# Reshaping a minibinder's interface with ribonuclease VapC

The surface that this binder covers on ribonuclease VapC, from an unclassified Bacteroidota organism, is mostly helical. It combines nonpolar leucine and isoleucine side chains with polar and charged ones, including glutamates and arginines. The binder is a 67-residue protein with three helices.

Target sequence: MHLFDSNILIYHLNDALPPGVLGKVERWITEGALISVITRIEVMGYPQAETQRRQASRLLSLFDEVALQGPVVERTIDVRRRHRIRLPDAVIAATALVYGASLITRNRRDFQSIDGLQVIDPFSG

Starting binder sequence: QFDAAEFLLKMARRIRSRRARREFQKEIRRLRRQLRKAGGEEAEEILDELFAIAYRIKRQLAEEAAQ

A model of the two together, with the target as the first chain:
Amino acid sequence: MHLFDSNILIYHLNDALPPGVLGKVERWITEGALISVITRIEVMGYPQAETQRRQASRLLSLFDEVALQGPVVERTIDVRRRHRIRLPDAVIAATALVYGASLITRNRRDFQSIDGLQVIDPFSG
Amino acid sequence: QFDAAEFLLKMARRIRSRRARREFQKEIRRLRRQLRKAGGEEAEEILDELFAIAYRIKRQLAEEAAQ
């Protein structure tokens, strides 16, 4: 199971995924993929044209969205206590840990110290 | 450019029920044909319909996984 960070979704929206990476990413989405509600906020929350916003909403609809509640909140608190990590990233990491998902992101460095978290940069092969 | 119809056809191939799979694929192919002829807001509305099928496919897959 895979949980996607906003940066990979932004690459997809901008047609910036190389063909090999695109194929891998789309296969994972067809197999069932997660996003955090934080990812929806990040993708939808900056100024953009209506057409771009409509495309983003369509892409997000392909994912199963995880709410920030219950076990995710408690795990986010634990991650924040143990690591110097920004709150949105802590939520994303905690969500992946609660669901036993691999985190798909270009930003491995920010997550690599978090125990038990599998982090995949799809550009790395 | 993201090919929504091709993506959804690949997603529908995971459906085990042959009847359900064929019905989803037929609907997706119909919308693809309509999309090729459409422009402007009509094209955007057809894309919305295509992506609404994704939700229905996910429900079908979840139901099959629970069996």

All structures and outcomes here are computed rather than measured, so every effect on binding is a prediction.

At the start, binder F2, in the opening loop, rests against target H12 and E26. In helix 1, binder F7 lies among target E26, I29, T30 and L62, while binder M11 and R14 also meet target T30. In helix 3, binder E41, E44 and D48 form salt bridges with the target's arginine pair, R54 and R58. Farther along, binder F51 covers target R58 and L62, and binder K58 pairs with target D64.

Each trial alters the incumbent, meaning the best design so far, and is compared with it. Changes always refer to binder residues.

## Trial 1: M11L and Y55K

Predicted affinity for the M11L and Y55K variant goes up. In helix 1, leucine sits against target T30 just as methionine does. Position 55, in helix 3, has no lasting target contact as either tyrosine or lysine at this stage. The contacts do not explain the gain, although the less flexible leucine may cost less to hold in place. Both changes carry forward.

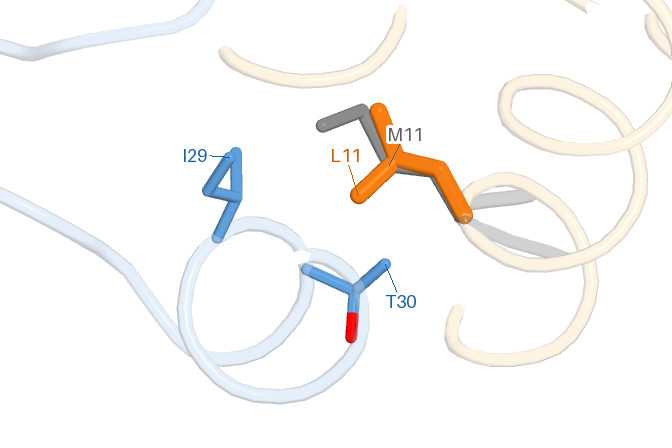
M11L near target I29 and T30, with the old side chain gray, the new one orange and target residues blue. Each close-up shows one of several predicted models, with close polar atoms joined by dashes; the discussion ignores those that don't recur across predictions.

## Trial 2: D48E and K58D

The computed outcome of D48E and K58D is a large loss of binding. In the incumbent's helix 3, D48 pairs with target R54 and R58, while binder K58 pairs with target D64 and hydrogen-bonds to the backbone of target L62 and F63. The variant cannot be placed reliably, so its contacts are unknown. Aspartate at 58 could be repelled by target D64, and the longer glutamate at 48 may fit the arginines less well. Neither change is kept.

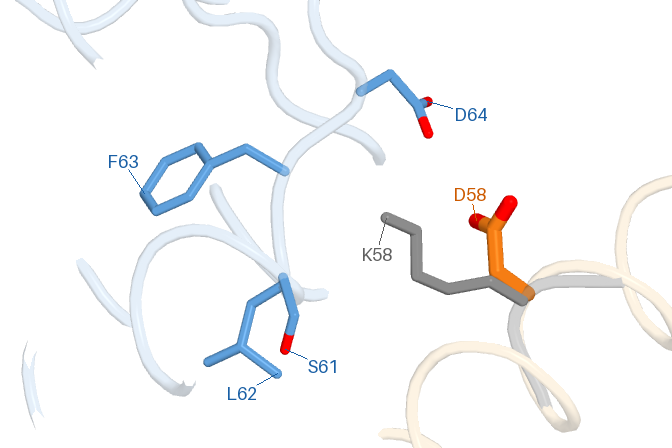
K58D with target S61, L62, F63 and D64, with the variant superimposed on the earlier design's pose.

## Trial 3: E41A and F51I

The binder with E41A and F51I is expected to bind less avidly than the incumbent. Alanine at 41 gives up the salt bridge to target R54. Isoleucine at 51 still meets target R58 but loses target L62, which binder F2 now touches. Either the missing charge or the shorter reach of isoleucine could be responsible. The incumbent stands.

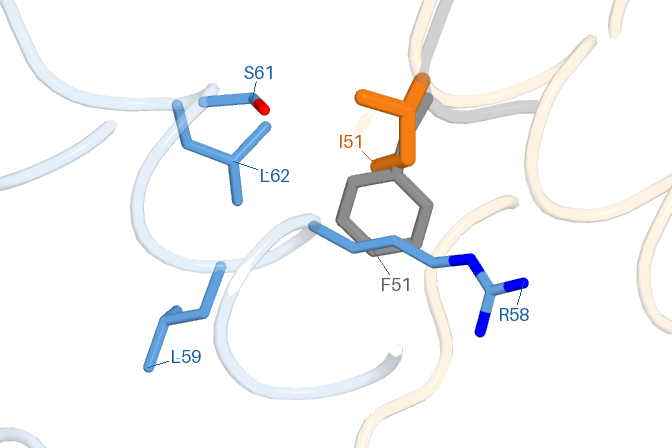
F51I beside target R58, L59, S61 and L62.

## Trial 4: F7Y and L11Y

With the incumbent as the baseline, F7Y and L11Y lower predicted affinity. Tyrosine at 7 keeps target E26 and T30 but loses the nonpolar I29 and L62. Tyrosine at 11 stays against target T30 and adds a hydrogen bond to the backbone of target L62. Meanwhile, binder R14 lets go of target T30, and binder F2 of target E26. The larger rings may disturb the seating of helix 1 by more than the new bond repays. Both changes are discarded.

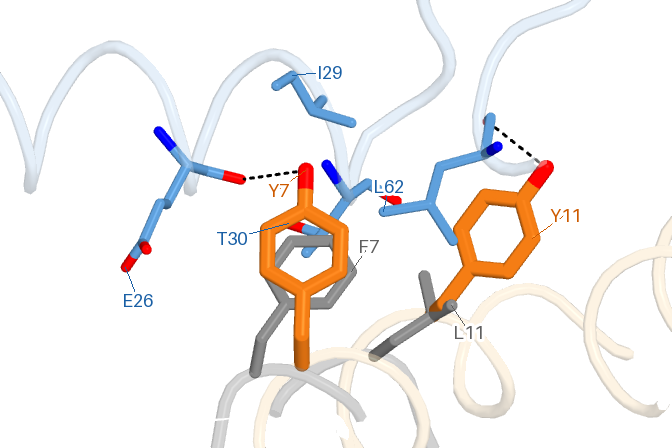
F7Y and L11Y with target E26, I29, T30 and L62.

## Trial 5: F7H and R14Y

With F7H and R14Y, the complex is predicted to form far less readily. The incumbent's F7 contacts target E26, I29, T30 and L62, and its R14 lies against target T30 and E31, hydrogen-bonding to the backbone of the former. No dependable arrangement emerges for the variant. Histidine is plausibly too small and polar for the phenylalanine's site, and tyrosine may be unable to reproduce arginine's bond. The incumbent remains.

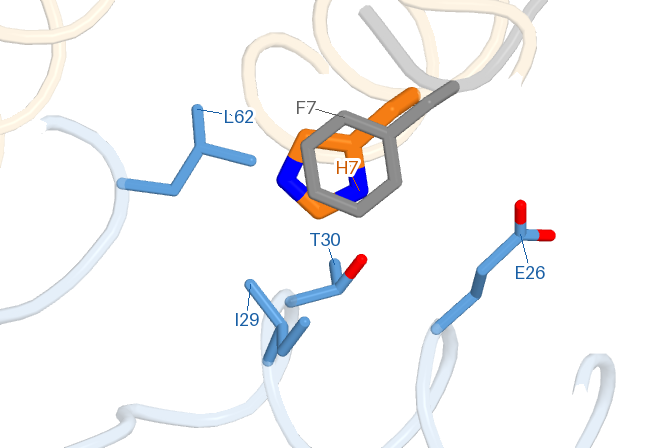
F7H shown with target E26, I29, T30 and L62.

## Trial 6: E44D and F51L

Predicted affinity for the E44D and F51L variant falls sharply. Binder E44 normally leans on target R54 and holds target R58 through a salt bridge and a backbone hydrogen bond. Binder F51 covers the same R58 along with target L62. The variant's position is too uncertain to show new contacts. Aspartate preserves charge and leucine preserves nonpolar character, which suggests that reach or shape matters around this arginine. Neither change is adopted.

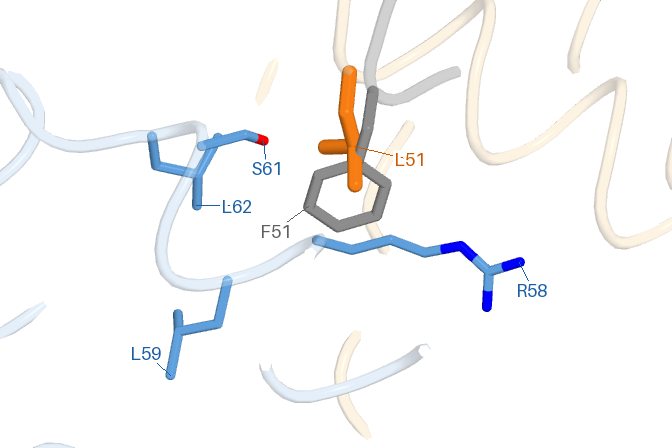
F51L shown with target R58, L59, S61 and L62.

## Trial 7: E41V and F51H

The modelled outcome of E41V and F51H is a loss of binding. Valine cannot form the salt bridge to target R54. Histidine retains phenylalanine's contacts with target R58 and L62, and binder F2 also reaches that leucine. The lost charge pair, shared with trial 3, is one possible cause, and a more polar ring against leucine is another. The variant is set aside.

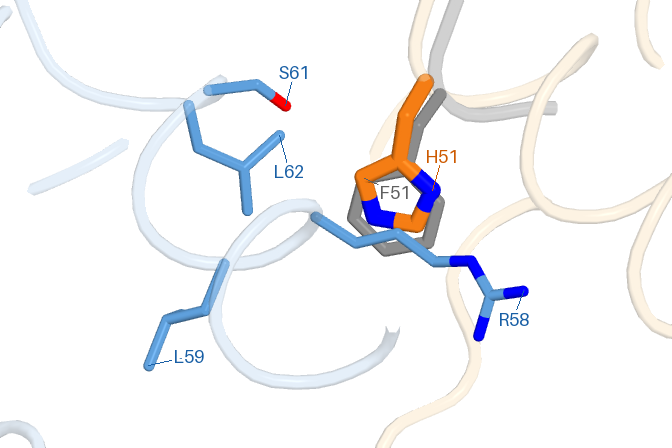
F51H beside target R58, L59, S61 and L62.

## Trial 8: A4E and K10R

The binder with A4E and K10R is expected to bind more avidly than the incumbent. Neither of these helix 1 positions previously holds a stable contact. Now binder E4 hydrogen-bonds to target Q55, and binder R10 lies against target L22 and forms a salt bridge with target E26.

The binder also shifts. Its F2 leaves target E26 for L13 and Q55, making a backbone hydrogen bond to the latter, and its F7 leaves target I29 and T30. The longer side chains probably reach partners that stabilize this new seating. Both changes join the incumbent.

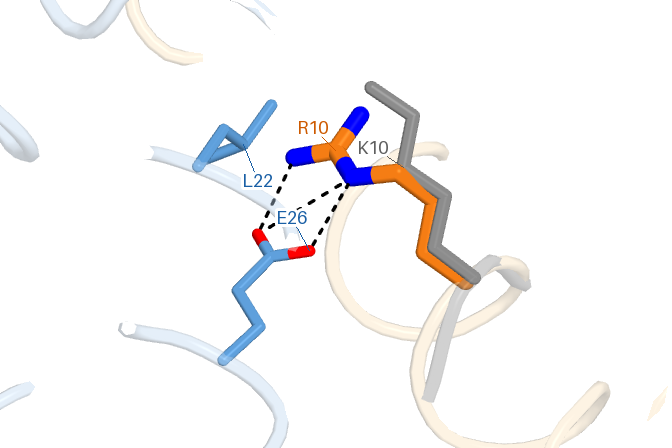
K10R with target L22 and E26, with the old binder superimposed on the new pose.

## Trial 9: R10E and E41R

Relative to the incumbent, R10E and E41R greatly lower predicted affinity. Glutamate at 10 loses target L22 and E26 and only grazes target T30. Arginine at 41 loses the salt bridge to target R54. The binder moves, its F2 returning from target L13 and Q55 to E26, and its F7 regaining target I29 and T30. Each new residue carries the same charge as the former partner, so repulsion may add to the lost attraction. Both are rejected.

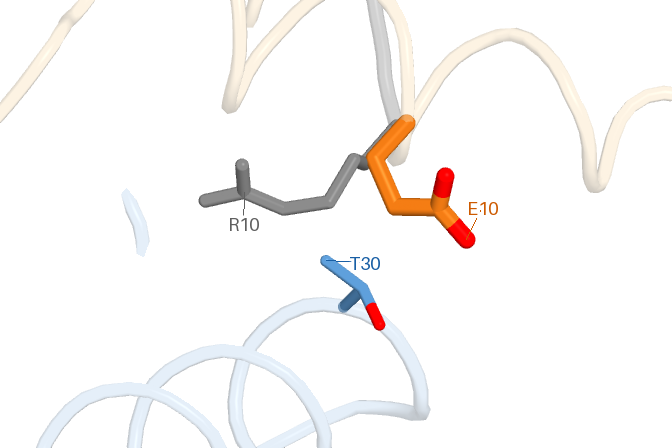
R10E near target T30, with the old binder overlaid on the new pose.

## Trial 10: F2R and R10K

With F2R and R10K, the modelled complex forms much less readily. Arginine at 2 keeps target H12 and gains a salt bridge to target D15, but loses target L13 and Q55. Lysine at 10 holds neither target L22 nor E26, so positive charge alone seems insufficient there. Binder E4 loses its bond to target Q55, and binder F7 trades target H12 and L59 for I29 and T30. An added salt bridge from binder D48 to target R54 apparently cannot compensate. The incumbent stands.

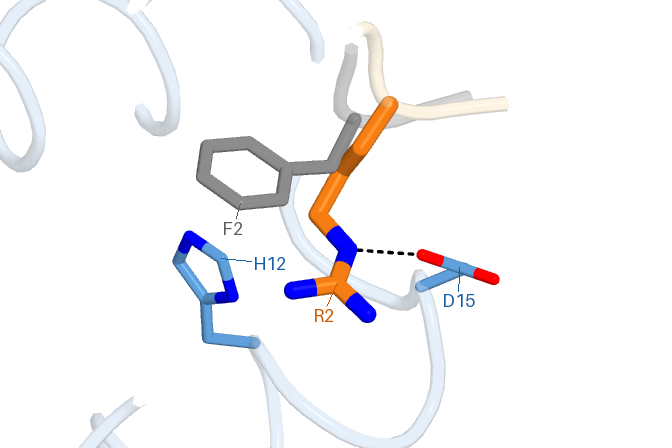
F2R with target H12 and D15, with the old binder overlaid on the new pose.

## Trial 11: Q1L and L47I

Predicted affinity for the Q1L and L47I variant drops steeply. At the chain's tip, leucine settles against target D15, which glutamine only brushes. In helix 3, isoleucine at 47 keeps leucine's contact with target R58. These local contacts do not explain the loss. The binder shifts as in trial 9, however, with its F2 leaving target L13 and Q55, so the cost may lie in the overall seating. Neither change is kept.

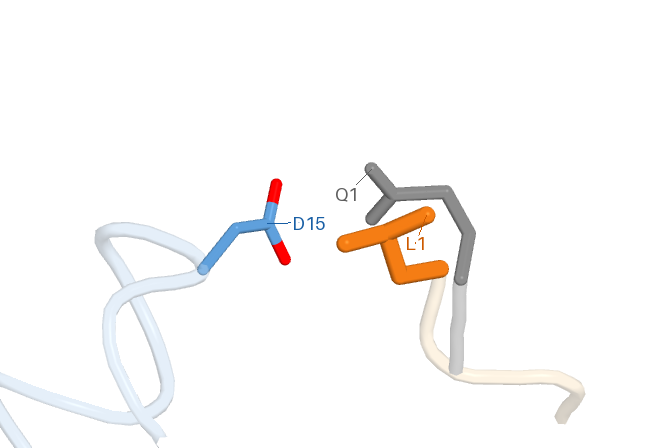
Q1L beside target D15, with the old binder superimposed on the new pose.

## Trial 12: F51Y and K58M

The computed outcome of F51Y and K58M is a gain in binding. Tyrosine at 51 preserves the contacts with target R58 and L62. Unlike isoleucine, leucine or histidine, it retains a six-membered aromatic ring, which may suit that surface. At binder position 58, lysine's hydrogen bonds to the backbone of target I29 and L62 give way to methionine packing against target I29 and T30, plausibly covering nonpolar surface without burying a charge.

Binder F2 loses its backbone bond to target Q55, and binder R10 loses target L22. Both changes carry forward, with their separate contributions unknown.

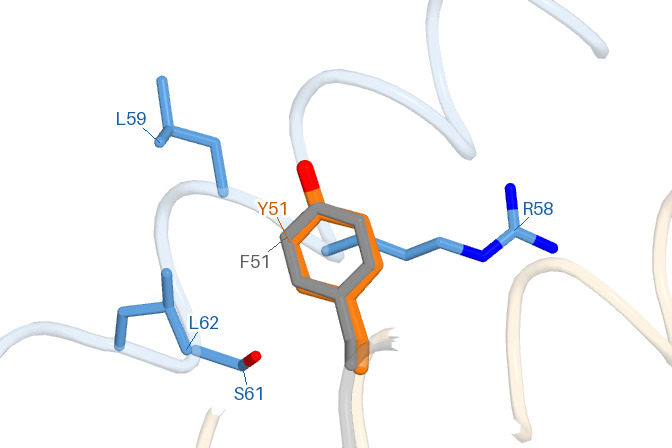
F51Y beside target R58, L59, S61 and L62.

## Trial 13: A20L and R59Q

The binder with A20L and R59Q is expected to bind about as avidly as the incumbent. Position 20 in helix 2 and position 59 in helix 3 make no persistent target contact before or after, which probably explains why added bulk and lost charge matter little. The incumbent is retained.

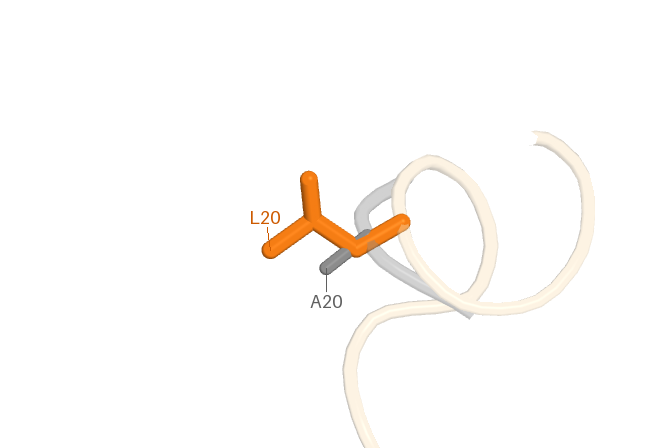
A20L, with no target residue near enough to draw.

## Trial 14: D3N and E45R

Against the incumbent, D3N and E45R leave predicted affinity near baseline. Loop position 3 and helix 3 position 45 both neighbor interface residues, yet neither engages the target in either form. The effect of removing an acid thus seems to depend on whether it has a partner. The changes are not carried forward.

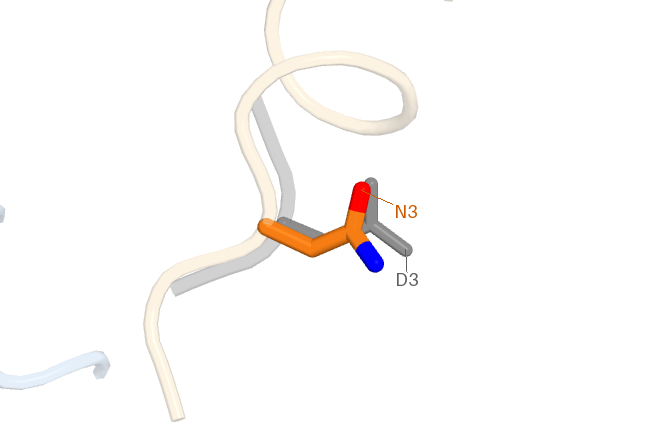
D3N, with no target residue within drawing distance.

## Trial 15: E4D and R10P

With E4D and R10P, the complex is predicted to form far less readily. The shorter aspartate loses the hydrogen bond to target Q55, and proline loses the salt bridge to target E26. Lacking a backbone amide hydrogen, proline may also distort helix 1. The binder shifts, with its F2 moving from target Q55 to E26, I29 and T30, and its F7 leaving target H12 and E26. Both changes are discarded.

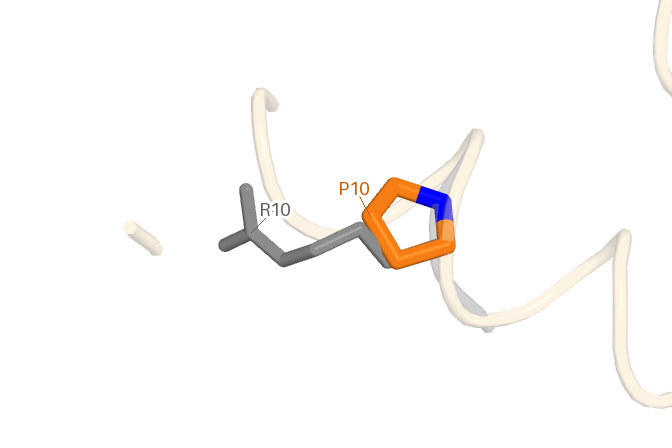
R10P, with the old binder overlaid on the new pose and no target residue near enough to draw.

## Trial 16: R32A and E45R

Predicted affinity for the R32A and E45R variant stays about the same. Neither position 32 in helix 2 nor position 45 in helix 3 holds a target contact with its old or new side chain. As in trial 14, charge reversal at 45 appears tolerated. The incumbent is unchanged.

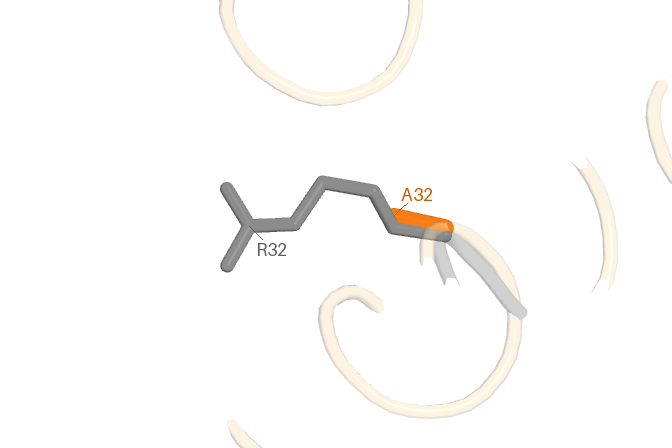
R32A, with no target residue close enough to show.

## The resulting design

The best design overall is that of trial 12, which carries A4E, K10R, M11L, F51Y, Y55K and K58M. Its predicted binding is far better than that of the starting binder, and its interface is modelled with confidence.

Final binder sequence: QFDEAEFLLRLARRIRSRRARREFQKEIRRLRRQLRKAGGEEAEEILDELYAIAKRIMRQLAEEAAQ

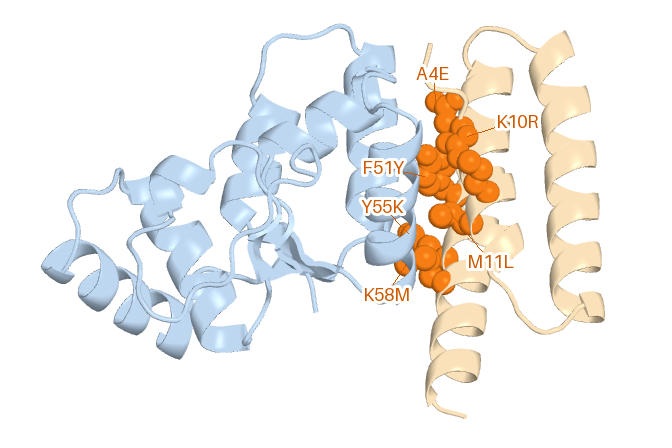
The whole final complex, with the target pale blue, the binder pale orange and side chains that differ from the start as orange spheres.

## What this target wants from a binder

Because the changes come in pairs, preferences at single positions are inferences. Near the binder's N-terminus, the predictions favor phenylalanine at 2, against target H12, L13 and Q55, and at 7, against target H12, E26, L59 and L62. They also favor long polar side chains alongside: glutamate at 4 for target Q55 and arginine at 10 for target E26. Binder L11, R14, M58 and L61 gather around target T30, where largely nonpolar packing appears suitable.

Along helix 3, the predictions favor acids at 41, 44 and 48 facing target R54 and R58, leucine at 47 against target R58, and a six-membered aromatic ring at 51 over target R58 and L62. Binder A54 and K55 complete this face at target L62 and S61.

The predictions disfavor reversing a charge in a salt bridge, shortening side chains that reach polar partners, replacing the phenylalanines at 2 and 7, and putting proline in helix 1. Even conservative changes at the interface deserve caution, whereas those tried at noncontacting positions 3, 20, 32, 45 and 59 make little predicted difference.